Side-chain edits in a minibinder against ferrous iron transport protein A

The target is ferrous iron transport protein A from Saprospirales.

Target sequence: MNTLTTTTAFKGVVSSTPPNNIISHFTNDQVAGKLMSMGVLPGSRIELIRKAPLGGGWYVRVDRQIIALRKEELDCIVTQKW

Starting binder sequence: SSELEMVRKIIVNVIVRRASPPPSREELLEIAVDAATKVLRFAAVNGIEVSKEDAREIVRMIRREQKRLLGRYSKFGIPESDVDEILRRAEALQ

A model of the two together, with the target as the first chain:
Amino acid sequence: MNTLTTTTAFKGVVSSTPPNNIISHFTNDQVAGKLMSMGVLPGSRIELIRKAPLGGGWYVRVDRQIIALRKEELDCIVTQKW
Amino acid sequence: SSELEMVRKIIVNVIVRRASPPPSREELLEIAVDAATKVLRFAAVNGIEVSKEDAREIVRMIRREQKRLLGRYSKFGIPESDVDEILRRAEALQ
Repeated sequence: MNTLTTTTAFKGVVSSTPPNNIISHFTNDQVAGKLMSMGVLPGSRIELIRKAPLGGGWYVRVDRQIIALRKEELDCIVTQKW
Repeated sequence: SSELEMVRKIIVNVIVRRASPPPSREELLEIAVDAATKVLRFAAVNGIEVSKEDAREIVRMIRREQKRLLGRYSKFGIPESDVDEILRRAEALQ
């Protein structure tokens, strides 16, 4: 089981095939509530796209939408390859 | 259990986020399939075994929550006879 950290995200980007990273759970309940209200759910597919400019965090694709997540929020997302 | 509570949270968040009054029958079906798909993936990646009867009950939970959201329009919700179809579509999307 891998967390979706900046290190994990970069490792996933260099992989020869895009992983199907499915969100298994969150490590922080307050962050989880915010993320779930945005459509970032356990069972969602999440894919790192790229680092946002000016240290703003990361652009990610969650299912069919692109959202910007802060590094602190992204670090709370635990994923599993599917 | 905490797993059951998370299943309920997934269902509620899918239904509420995608709800569009007035929803069409097809839109309700697609939302139900999406919720079921996410719950089944959540269970799989967390090593939670889901029997066929458990999966049917998950779809029934989704149906009940959609009917609750519809309120006085609940008679236009997804019929019980669609439970197996929703499950089949969600399983195909794994």

All structures and outcomes here are computed predictions, and none has been tested by experiment.

The first variant carries Phe42Tyr in binder helix 2, where the phenylalanine rests against the target's Pro42. The edit is predicted to be tolerated, with no clear change, and the starting design remains the template, the best design so far and the basis for the next edit. Tyrosine keeps the proline contact, and its hydroxyl appears to add little here.

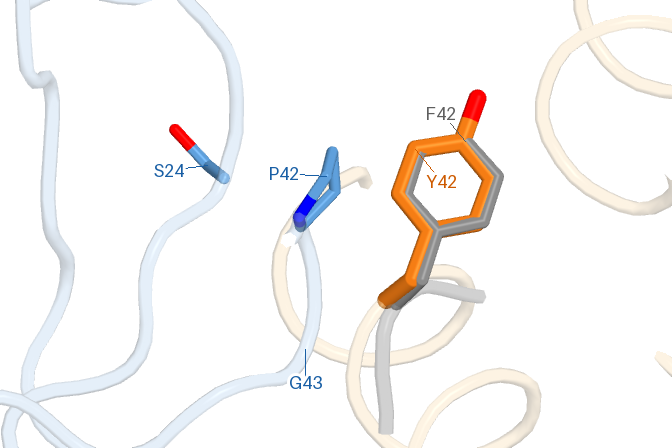
Phe42Tyr near target Ser24, Pro42 and Gly43, with the old side chain in gray, the new one in orange and target residues in blue. In every panel, a dashed line is a polar contact in that particular model; the text counts only contacts that most of the models share.

Met6His replaces a helix 1 methionine that lies against target Met36 and Pro42. The result is a large predicted loss, and the binder can no longer be placed on the target with confidence. A rigid, polar imidazole is probably a poor substitute for a flexible chain that can mould itself to these nonpolar residues.

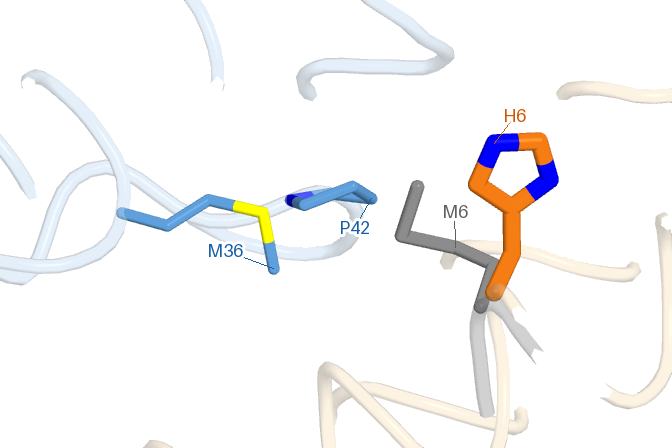
Met6His beside target Met36 and Pro42.

Ala92Lys changes a helix 4 residue that has no stable contact with the target. This edit is predicted to be advantageous, and the variant becomes the template. The lysine makes no lasting contact either, so the interface does not explain the gain.

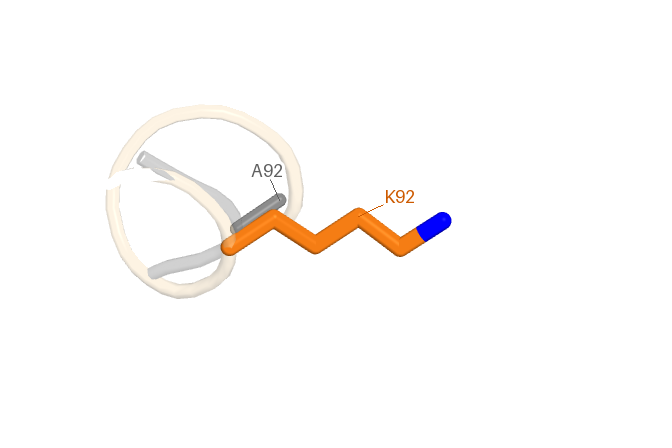
Ala92Lys, with no target residue near enough to be drawn.

In helix 1, Lys9Ile replaces a lysine that only grazes target Met36. A predicted loss follows. Isoleucine settles against that methionine, but the binder's Met6 loses its own contact with it. The new side chain may be competing with its neighbour for the same patch, in which case it trades away useful packing.

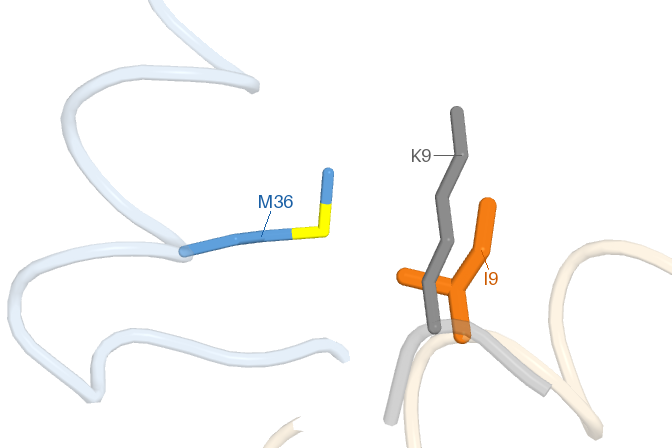
Lys9Ile beside target Met36.

Asn13Trp puts a large aromatic group one turn further along helix 1, where asparagine touches target Met36 and Leu41. It is predicted to be damaging. Tryptophan keeps both partners and also reaches target Ser37, so broader contact is not sufficient for improvement. The indole may be too bulky to sit comfortably where the small amide fits.

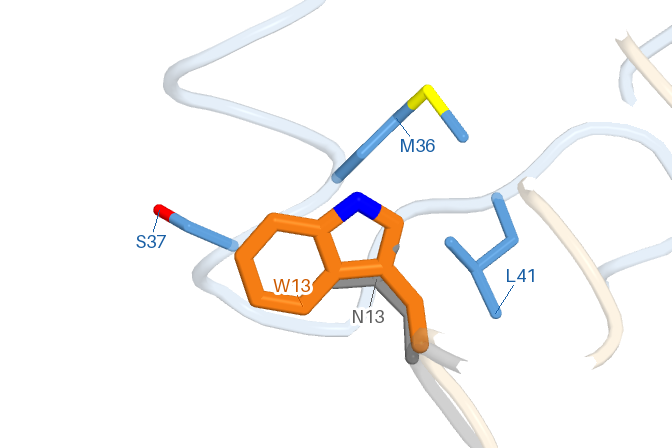
Asn13Trp with target Met36, Ser37 and Leu41.

Phe42Asn exchanges the binder ring that lies on target Pro42 for a short polar amide. The predicted loss is large, and no reliable binding arrangement emerges. Aromatic faces pair well with proline rings, and asparagine probably offers too little nonpolar surface to do the same job.

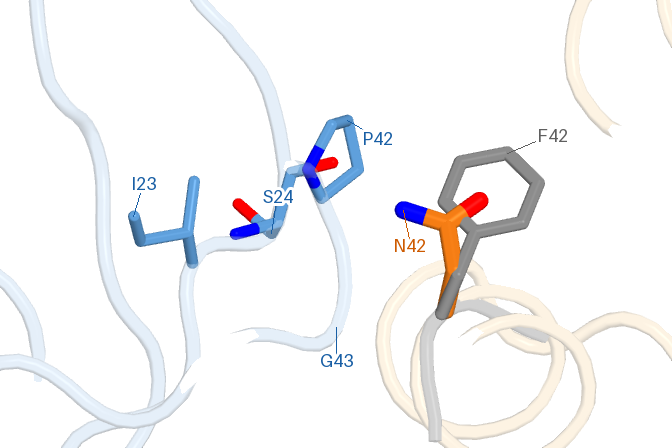
Phe42Asn, overlaid on the template's pose, with target Ile23, Ser24, Pro42 and Gly43.

Phe42Tyr is now made in the template containing Lys92, whose phenylalanine still meets target Pro42. This time it gives a predicted gain and is carried forward. Tyrosine preserves the pairing of ring and proline without acquiring a new partner. The two backgrounds differ only at binder position 92, and the contacts do not show why the outcomes differ.

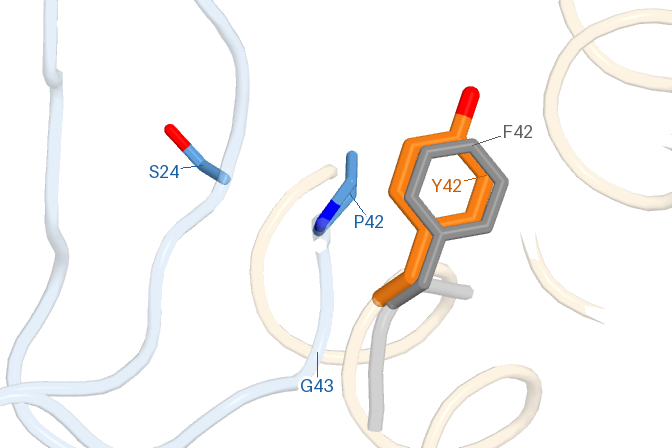
Phe42Tyr with target Ser24, Pro42 and Gly43.

Gln94Trp alters the binder's C-terminal residue, whose backbone forms a hydrogen bond to target Trp82. The edit is predicted to be tolerated but brings no advantage, so the template keeps glutamine. Tryptophan leans on target Trp82 while its backbone bonds to target Arg45 instead, and binder Arg41 gains a hydrogen bond to the backbone of target Gly43. The old and new arrangements seem to be of about equal value.

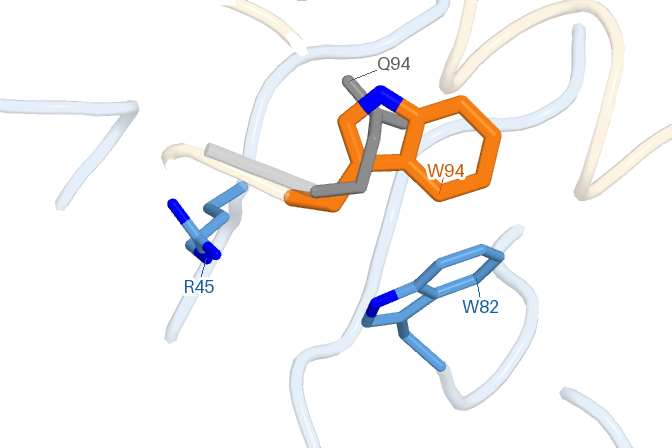
Gln94Trp beside target Arg45 and Trp82.

Met6Gln places a polar chain of similar length where the binder's methionine touches target Met36 and Pro42. The variant shows a predicted loss. Glutamine still reaches the proline but gives up the target methionine. Together with the histidine result, this suggests that the position needs nonpolar character as well as reach.

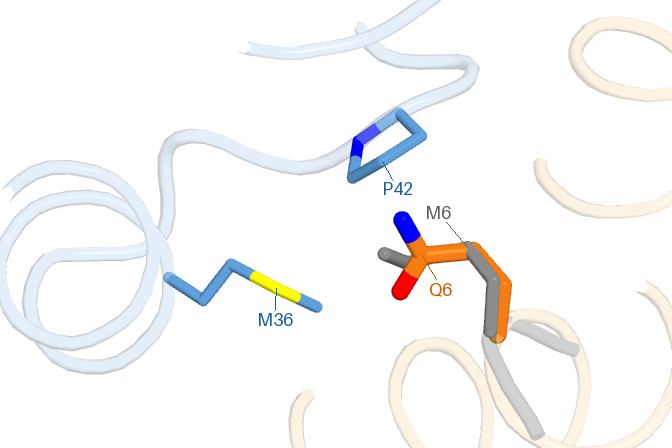
Met6Gln with target Met36 and Pro42.

Val14Arg replaces a helix 1 valine that just brushes target Leu41. It is predicted to be severely damaging, and the complex has no dependable modelled geometry. A long, charged side chain may be hard to accommodate beside the leucine, or it may disturb the binder's own packing. Light contact evidently does not mean that a position is free to vary.

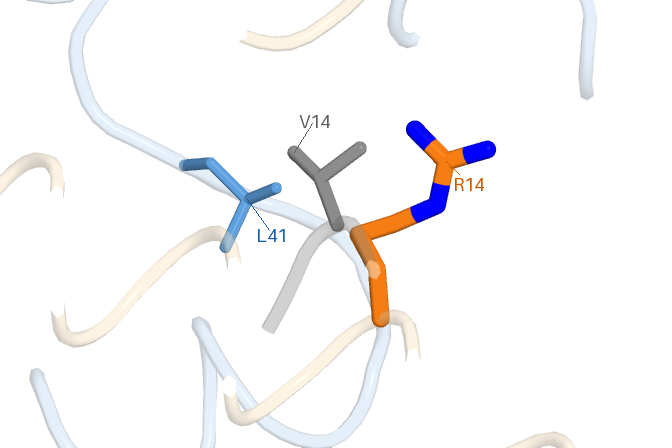
Val14Arg beside target Leu41.

With Tyr42Asp, a small carboxylate takes the place of the binder ring covering target Pro42. A large predicted loss results, leaving the binder's placement uncertain. As with asparagine, the aromatic surface is gone, and holding a charge against the nonpolar proline probably adds the cost of stripping away its water.

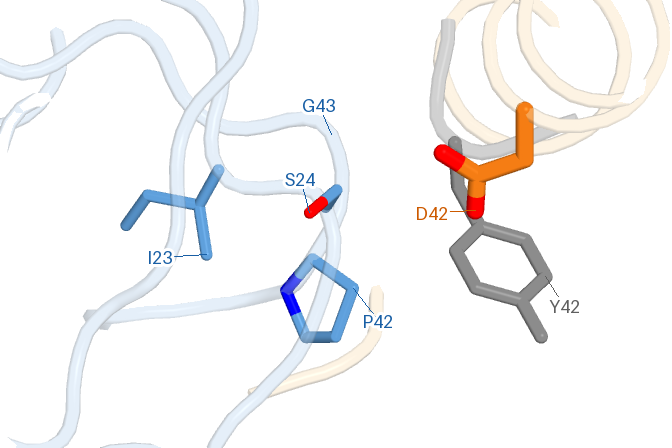
Tyr42Asp, overlaid on the template's pose, with target Ile23, Ser24, Pro42 and Gly43.

Lys52Glu reverses a charge in helix 3, at a position that does not consistently touch the target. The outcome is a predicted gain, and Glu52 joins Tyr42 and Lys92 in the template. Glutamate also lacks a steady target partner. An effect on the binder's charge balance is possible, but the contacts supply no explanation.

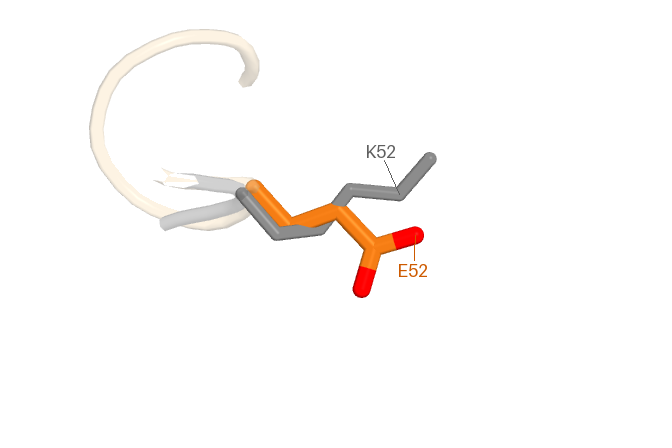
Lys52Glu, with no target residue within drawing range.

Tyr42Gln substitutes a flexible amide for the binder ring on target Pro42. This edit is predicted to be strongly damaging. Glutamine does touch the proline, while binder Arg41 gains contact with target Trp82 and binder Asn46 gains a hydrogen bond to target Ser24. These additions do not compensate. Asparagine, aspartate and glutamine all fare badly here, which points to a need for a broad, largely nonpolar face.

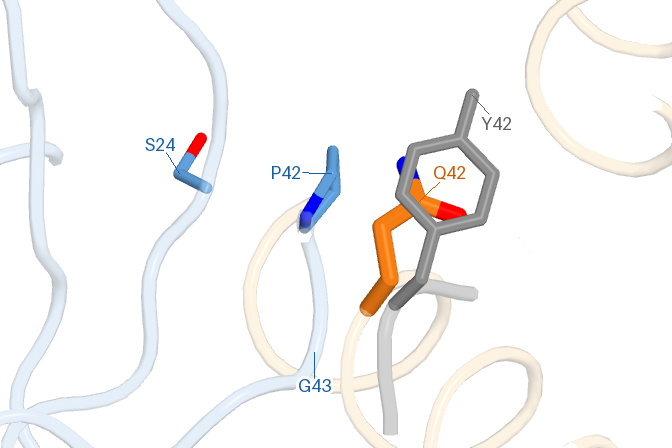
Tyr42Gln with target Ser24, Pro42 and Gly43.

Arg41His changes a helix 2 arginine that lies along target Ile22 and Gly43, close to the like charge of target Arg45. The variant suffers a large predicted loss. Histidine retains the packing partners, adds target Trp82 and forms a hydrogen bond to the backbone of target Gly43, but binder Asn13 loses touch with target Met36. The shorter ring may seat helix 2 at some expense to helix 1.

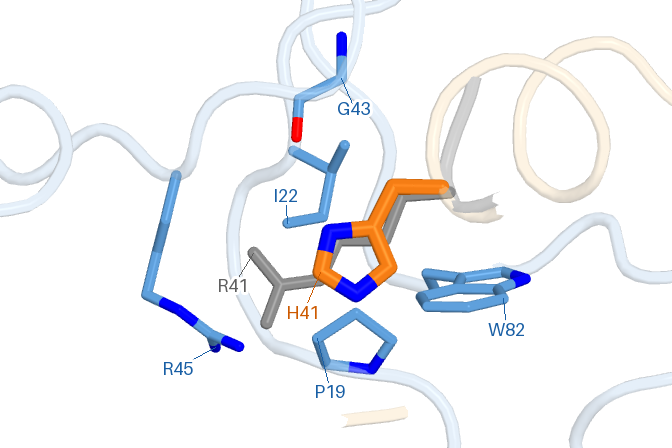
Arg41His, with the template overlaid on the variant's pose, near target Ile22, Gly43, Arg45 and Trp82.

Arg41Gln replaces the same arginine, on target Ile22 and Gly43, with a neutral amide. It is predicted to be damaging, though less so than histidine. Glutamine makes the same target contacts as histidine, and these do not account for the loss. Both edits should ease repulsion from target Arg45, so arginine's length or charge presumably contributes more than that repulsion costs.

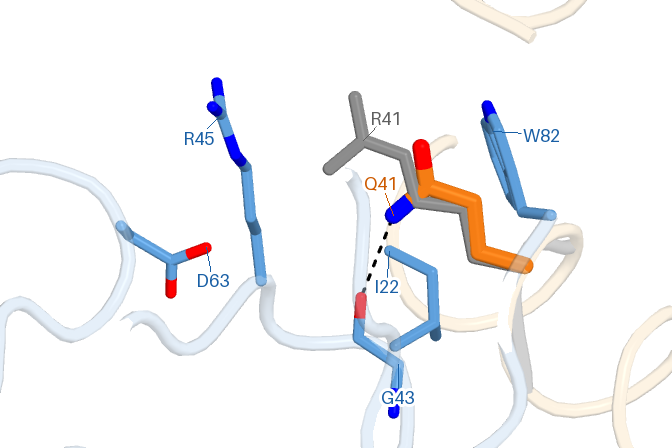
Arg41Gln with target Ile22, Gly43, Arg45, Asp63 and Trp82.

Ile10Thr puts a smaller, more polar residue in helix 1, where isoleucine presses on target Pro42. The predicted loss is large, and the binder shifts on the target. Threonine now meets target Met36, binder Val14 and Ile15 move onto target Leu41, and binder Arg41 forms a salt bridge with target Asp63. Meanwhile binder Met6 leaves target Met36 and Pro42, and binder Asn13 also leaves that methionine. Isoleucine probably helps to hold helix 1 in register.

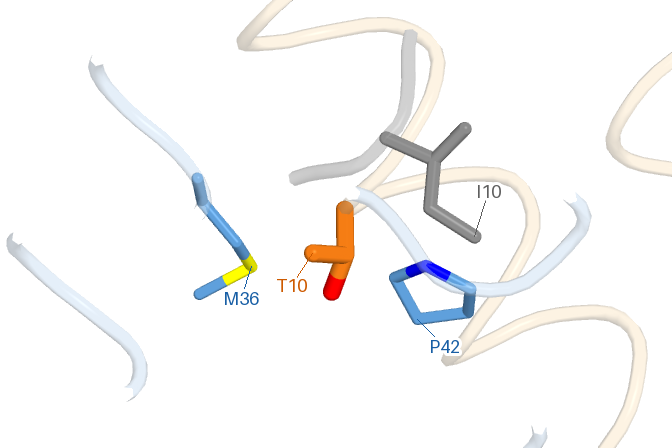
Ile10Thr beside target Met36 and Pro42.

The best design overall combines Phe42Tyr, Lys52Glu and Ala92Lys, and represents a large predicted gain over the start, with a confidently modelled interface.

Final binder sequence: SSELEMVRKIIVNVIVRRASPPPSREELLEIAVDAATKVLRYAAVNGIEVSEEDAREIVRMIRREQKRLLGRYSKFGIPESDVDEILRRAEKLQ

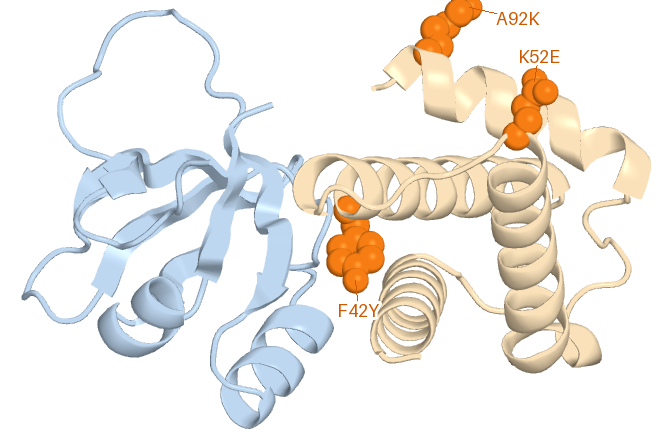
The whole final complex, with the target in pale blue, the binder in pale orange and the side chains that differ from the start as orange spheres.

The predictions favor a binder that surrounds target Pro42 with nonpolar surface: a flexible methionine at binder position 6, which also reaches target Met36, an isoleucine at 10, and an aromatic ring at 42, where tyrosine matches or exceeds phenylalanine. They also favor keeping binder Lys9, the compact Asn13 and Val14, and the long Arg41. Binder Glu52 and Lys92 are preferred for reasons that direct contacts do not reveal.

The rest of the modelled interface comes mostly from positions whose preferences are untested. Binder Arg17 forms hydrogen bonds to target Gln65 and the backbone of target Ser37 and Met38, and binder Lys38 makes a salt bridge with target Asp63. Binder Ala44 and Val45 sit against target Trp82, and binder Asn46 bonds to the backbone of target Ser24.

The predictions argue against polar replacements for the side chains around target Pro42, a branched hydrophobe at binder position 9, a bulky ring at 13, a long charged chain at 14 and a shorter side chain at 41, even when such edits create new contacts.